Side-chain swaps in a minibinder against a phage head-tail connector protein

The target is the phage gp6-like head-tail connector protein from Treponema.

Target sequence: MAYITPEDLKKFSDKFPSDESLLQNYCDSAEKIIEDYLGYSPESQNYETSARGINSHFFPLEAKPVTEITSVTQDGETVDLSQIRVVKNTNYIAFDDDSKFLDGVKYTVNYTAGFSTVPAPIVTAALQIASLLWESAGGNVSVTSTSYLDSASRTFQSFKPDRFLEPNIGKYKLAKVDY

Starting binder sequence: SEIEKIEKELEKLRKSLGKAFDEFYEKYGGILKKVLEIIDNEDLTDEDKQKIVHQLFVSEKKLRELQ

All structures and statements about binding here come from computation, and none rests on an experimental measurement.

The first step, L36E/K49R, is predicted to improve binding. The starting binder has no reliable placement on the target, whereas this variant docks with R49, on its helix 3, against target V87. E36, on helix 2, lies near the like charge of target D96, which is hardly an obvious benefit. The gain cannot be assigned to either swap alone, and the pair becomes the baseline.

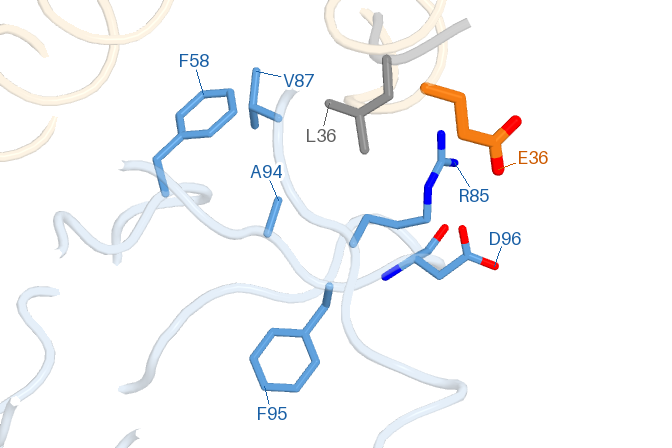
L36E is shown near target R85, V87 and D96, with the old side chain gray, the new one orange and target residues blue. Dashes in these pictures mark polar contacts in a single prediction; only those that persist from model to model count as bonds in the text.

With I3V/L32R, predicted affinity is essentially unchanged. Binder position 3, on helix 1, has no consistent contact with the target as either residue. On helix 2, R32 only grazes target D98, while the backbone hydrogen bond from binder V35 to that aspartate disappears. The baseline stays as it is.

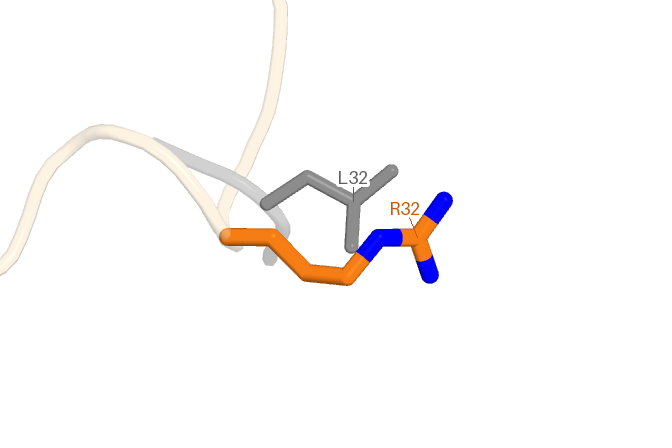
L32R is shown with no target residue near enough to be drawn.

A20N/L32R is expected to enhance affinity greatly. This time R32 forms a salt bridge with target D98 and both packs against and hydrogen-bonds to target H57, polar interactions unavailable to leucine. Binder E36 and E42 gain salt bridges with target R85 and K88, respectively, while binder V35 loses its contacts. Loop position 20 stays clear of the target, but since R32 brought no gain alongside I3V, an indirect contribution from N20 is possible. Both swaps enter the baseline.

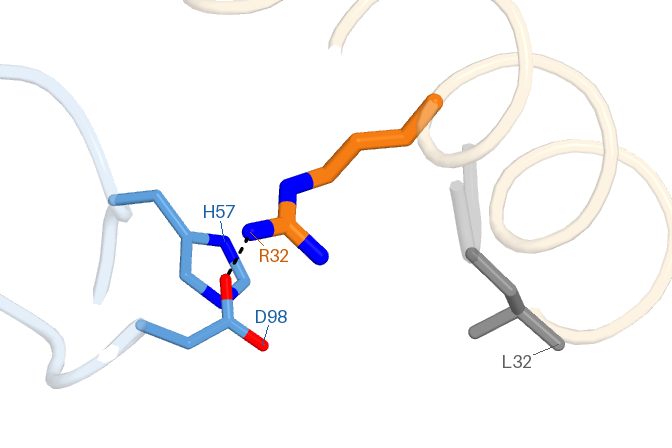
L32R is shown with target H57 and D98, the old binder laid onto the new pose.

L56F/E60P, on helix 3, is computed to be strongly unfavorable, and the variant can no longer be placed reliably. In the baseline, L56 rests on target F58, and E60 hydrogen-bonds to target S56 and H57. Proline cannot supply those bonds and tends to disrupt helices, making it a likely cause, although the bulkier F56 may contribute. Neither is kept.

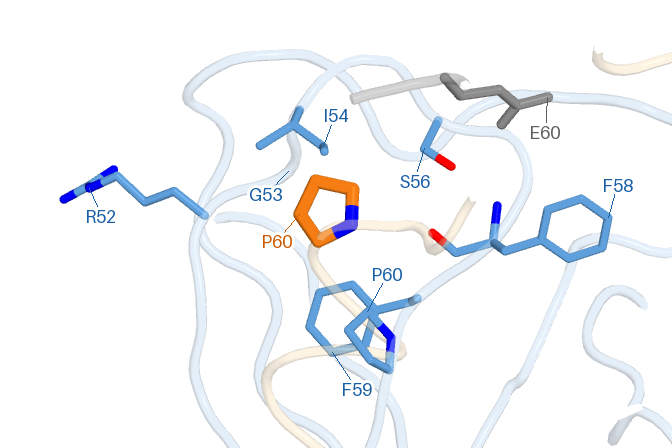
E60P is shown near target I54, S56 and F58, the variant laid onto the earlier design's pose.

Predicted affinity falls with E36S/D40E. Binder E36 and the loop residue D40 both form salt bridges with target R85 in the baseline, and neither replacement holds a contact. Serine lacks the charge, while glutamate retains it with a different reach. Binder Q50 also loses a hydrogen bond to the backbone of target N91. The loss of acidic partners for R85 plausibly outweighs relief of the repulsion between E36 and target D98, and the pair is dropped.

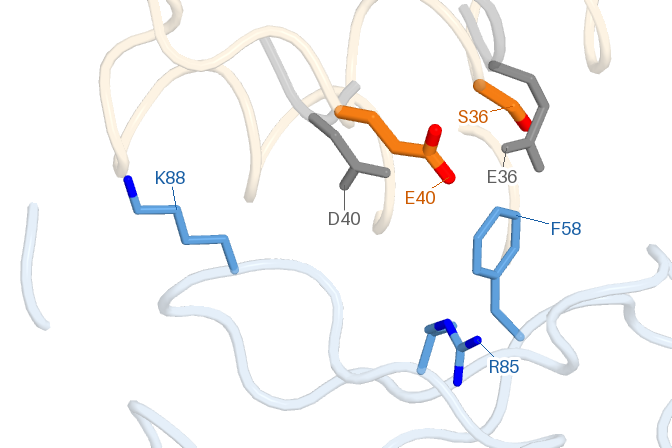
E36S/D40E is shown with target F58, R85 and K88.

The single swap K61E, on helix 3, is predicted to improve binding and joins the baseline. Lysine and glutamate both lie against target I54, and the only other difference is that binder V53 leaves target T90. The charge reversal may suit the wider electrostatic surroundings, but the contacts do not explain the gain.

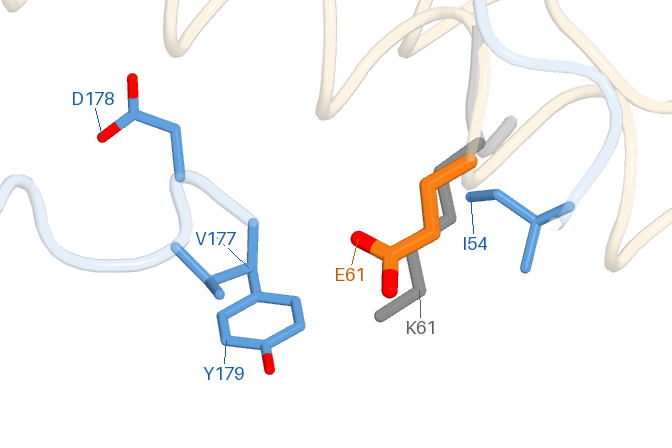
K61E is shown with target I54, V177, D178 and Y179.

H54N/E60D is expected to reduce affinity sharply. Both swaps shorten side chains on helix 3. N54 preserves the histidine's hydrogen bond and packing with target Y92, but loses target A175 and the bond to the backbone of target K176. D60 holds target S56 but no longer reaches target H57. Binder R32 and E36 also lose their salt bridges, although others form new polar contacts. Reach seems to matter as well as polarity, and the baseline is retained.

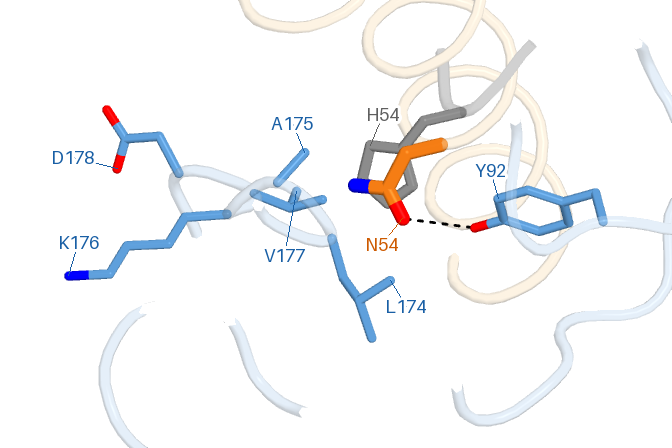
H54N is shown with target Y92, A175 and K176.

For I39S/E47Y, the computed effect is highly unfavorable. Y47, on helix 3, extends the glutamate's contact with target K171 to target K173 and A175. On helix 2, however, the small, polar S39 gives up the isoleucine's packing against target V87, and binder R49 and V53 lose that valine too. Weaker burial of V87 is a reasonable explanation, though the tyrosine is not tested separately. Both are discarded.

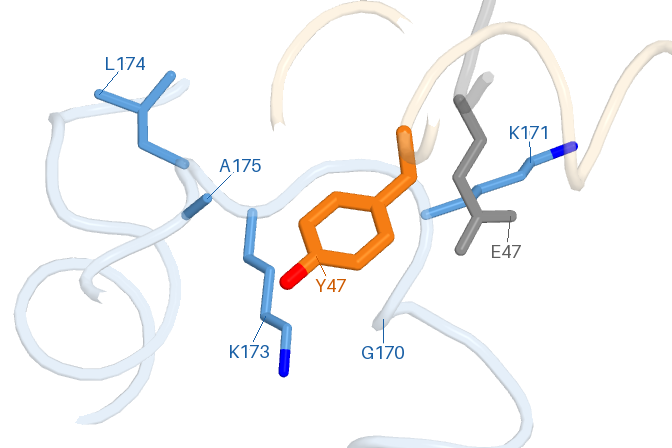
E47Y is shown with target K171, K173 and A175.

Predicted affinity drops steeply with I39L/L56V, which leaves no dependable docking arrangement. The original I39 and L56 cover target V87 and F58, respectively. Both replacements remain hydrophobic, but leucine branches differently from isoleucine, and valine is shorter than leucine and less suited to a helix. Shape therefore appears important at one or both sites, and neither swap is adopted.

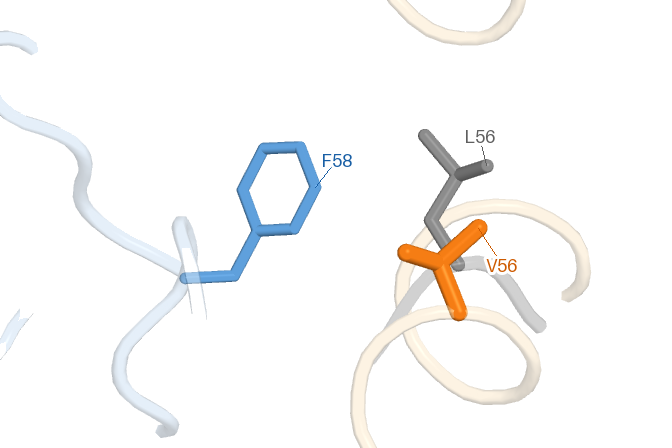
L56V is shown with target F58.

Q50E/F57L, on helix 3, is predicted to impair binding severely. E50 trades the glutamine's hydrogen bond to target N91 for a salt bridge with target K64 and a bond to the backbone of target A175. Binder F57 spans target I54, S56, F58, P60 and Y92, whereas L57 touches only F58. Binder I39 and E47 lose their packing as well. The new polar contacts probably cannot make up for the missing aromatic ring, and the baseline stands.

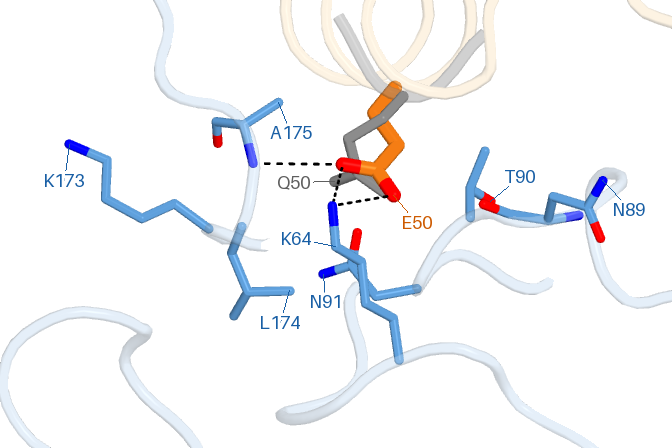
Q50E is shown with target K64, T90, N91 and A175.

F57Y/E60Q also brings a large fall in predicted affinity and is set aside. Y57 touches the same target residues as phenylalanine. The neutral Q60 loses the hydrogen bonds to target S56 and H57, turning to the backbone of target I54 and N55, and binder V53 leaves target V87. Either the lost carboxylate or a tyrosine hydroxyl in a largely nonpolar site could be responsible.

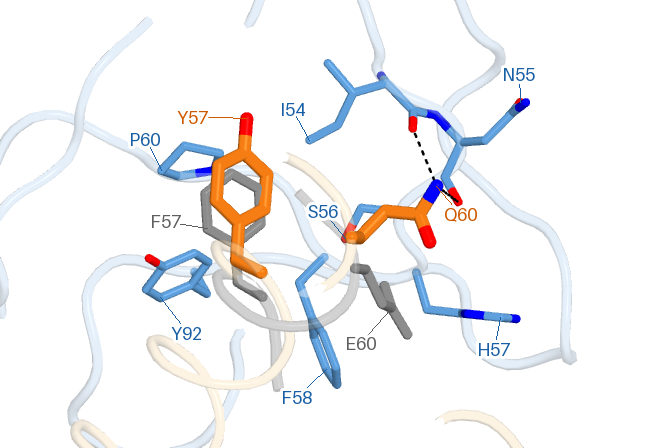
F57Y/E60Q is shown with target I54, N55, S56, H57, F58, P60 and Y92.

R49K/L56V is computed to be very unfavorable, with no trustworthy placement of the binder. The baseline's R49 lies across target V87, K88 and T90, and its L56 meets target F58, so the swaps disturb separate patches. This second loss of docking with V56 casts suspicion on the valine without isolating it. The pair is not carried forward.

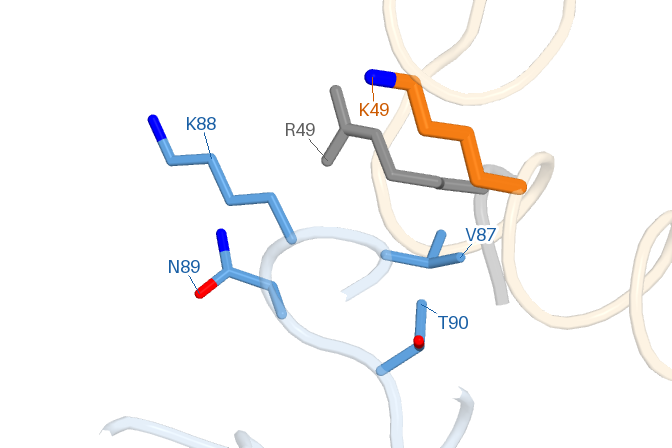
R49K is shown with target V87, K88, N89 and T90.

On its own, R49K is expected to reduce affinity, though less drastically, and arginine stays. K49 remains near the like charge of target K88 but loses the arginine's packing, and binder I39 slips off target V87. New contacts elsewhere with target F58 and T90 do not compensate. Since the charge is conserved, arginine's length and flat guanidinium group are the likely advantage. The comparison also suggests that L56V added to the preceding loss.

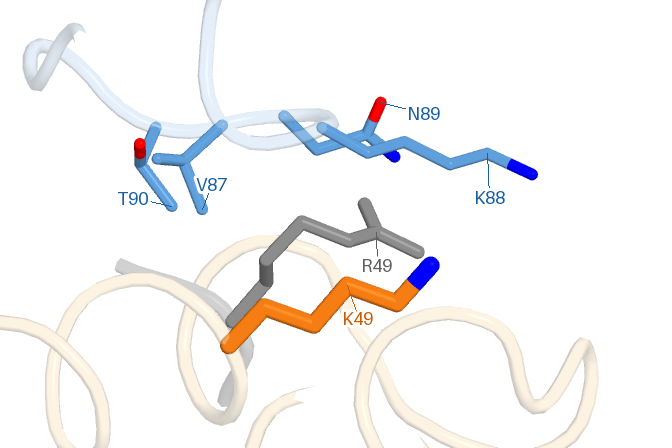
The lone R49K swap is shown with target V87, K88, N89 and T90.

Q50E/V53L is predicted to impair binding substantially. E50 again pairs with target K64 while giving up target N91, and here it leaves target T90 too. L53, on helix 3, keeps the valine's contacts with target F58, V87 and Y92 and adds T90. Meanwhile, binder R32 and E36 lose their salt bridges and I39 loses its packing. The larger leucine may displace helix 2, but E50 could also be at fault, and both are rejected.

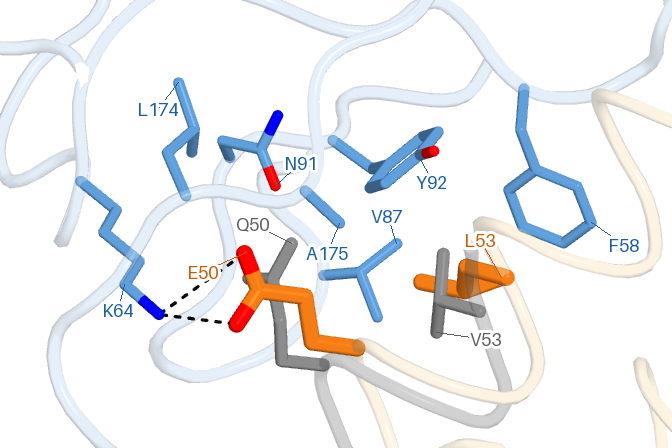
Q50E/V53L is shown with target F58, K64, V87, N91 and Y92.

With E36N/V58P, predicted affinity falls heavily and the docking becomes unreliable. Asparagine lacks the charge for the salt bridge between binder E36 and target R85. Binder V58 merely brushes target D178, but a proline there probably distorts helix 3, which carries most of the interface. The two effects cannot be separated, and the baseline is unchanged.

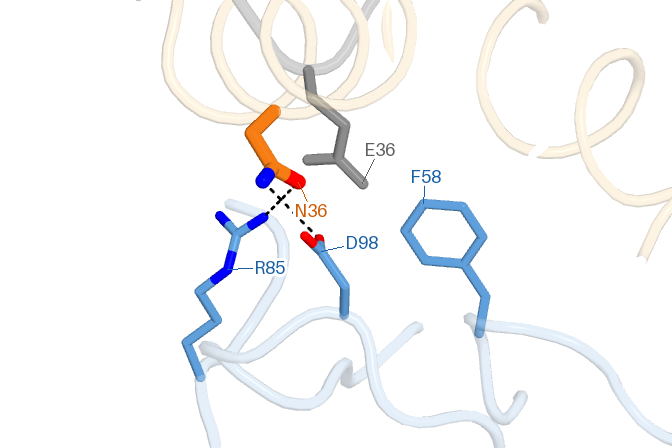
E36N is shown with target F58, R85 and D98.

I39V/F57Y is expected to reduce affinity by a wide margin. The shorter V39 hardly reaches target V87, binder R49 loses target V87 and T90, and binder E36 parts from target R85. Y57 again preserves the phenylalanine's contacts, so the visible damage lies mainly around V87, although a cost from the hydroxyl remains possible. Neither swap is retained.

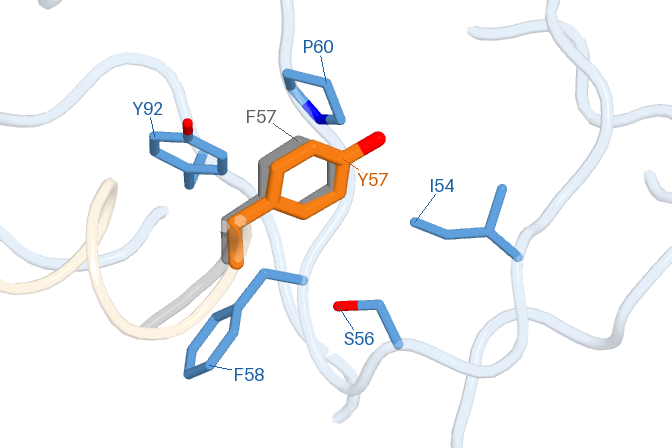
F57Y is shown with target I54, S56, F58, P60 and Y92.

E42D/F57M is computed to be markedly unfavorable and is likewise dropped. In the binder's loop, D42 forms a salt bridge with target K88, which the baseline's E42 only skims. M57 keeps target P60 and Y92 but loses target I54, S56 and F58. Binder E36 also loses its salt bridge, and Q50 shifts from target N91 to K64. As with leucine, the likely problem is that an aliphatic side chain covers less of this patch than the ring.

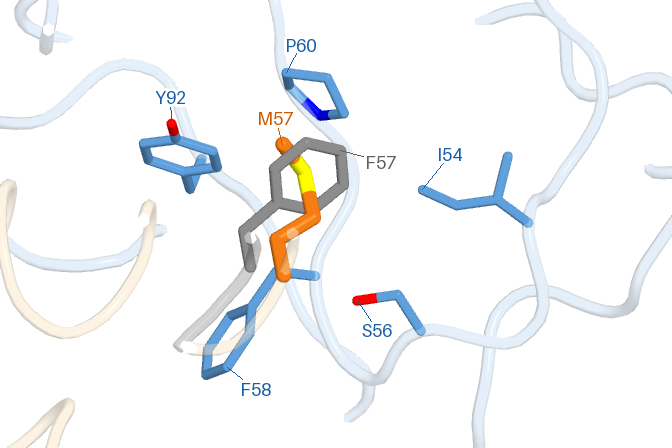
F57M is shown with target I54, S56, F58, P60 and Y92.

The best design overall is the baseline carrying A20N/L32R/L36E/K49R/K61E. It has a confidently modelled interface and is predicted to bind far better than the starting binder.

Final binder sequence: SEIEKIEKELEKLRKSLGKNFDEFYEKYGGIRKKVEEIIDNEDLTDEDRQKIVHQLFVSEEKLRELQ

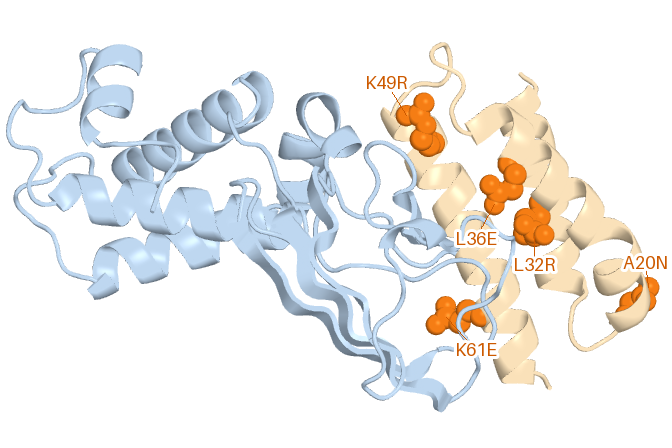
The final complex is shown with the target pale blue, the binder pale orange and side chains that differ from the start as orange spheres.

For this target, the predictions favor a closely fitted hydrophobic center supplied mainly by binder helix 3. Phenylalanine at binder position 57 spans the surface around target I54, F58, P60 and Y92, with binder V53 and L56 also covering F58. Target V87 is best served by binder I39, V53 and R49, where arginine is preferred to lysine.

Around this center, the predictions favor polar side chains with sufficient reach: binder R32 for target H57 and D98, E36 for target R85, H54 for target Y92 and the K176 backbone, and E60 for target S56 and H57. Binder D46 and Q50 hydrogen-bond to target N89 and N91, respectively, and binder R64 pairs with target D103. Glutamate is preferred to lysine at binder position 61, and N20 accompanies the large gain, both for unclear reasons.

The changes to avoid are proline in helix 3, replacement of binder F57, reshaping of binder I39 or L56, and shortening or neutralizing the polar anchors. Most of these were tested in pairs, so individual preferences remain inferences. An added salt bridge at target K64 or K88 does not rescue predicted affinity when established contacts are lost with it.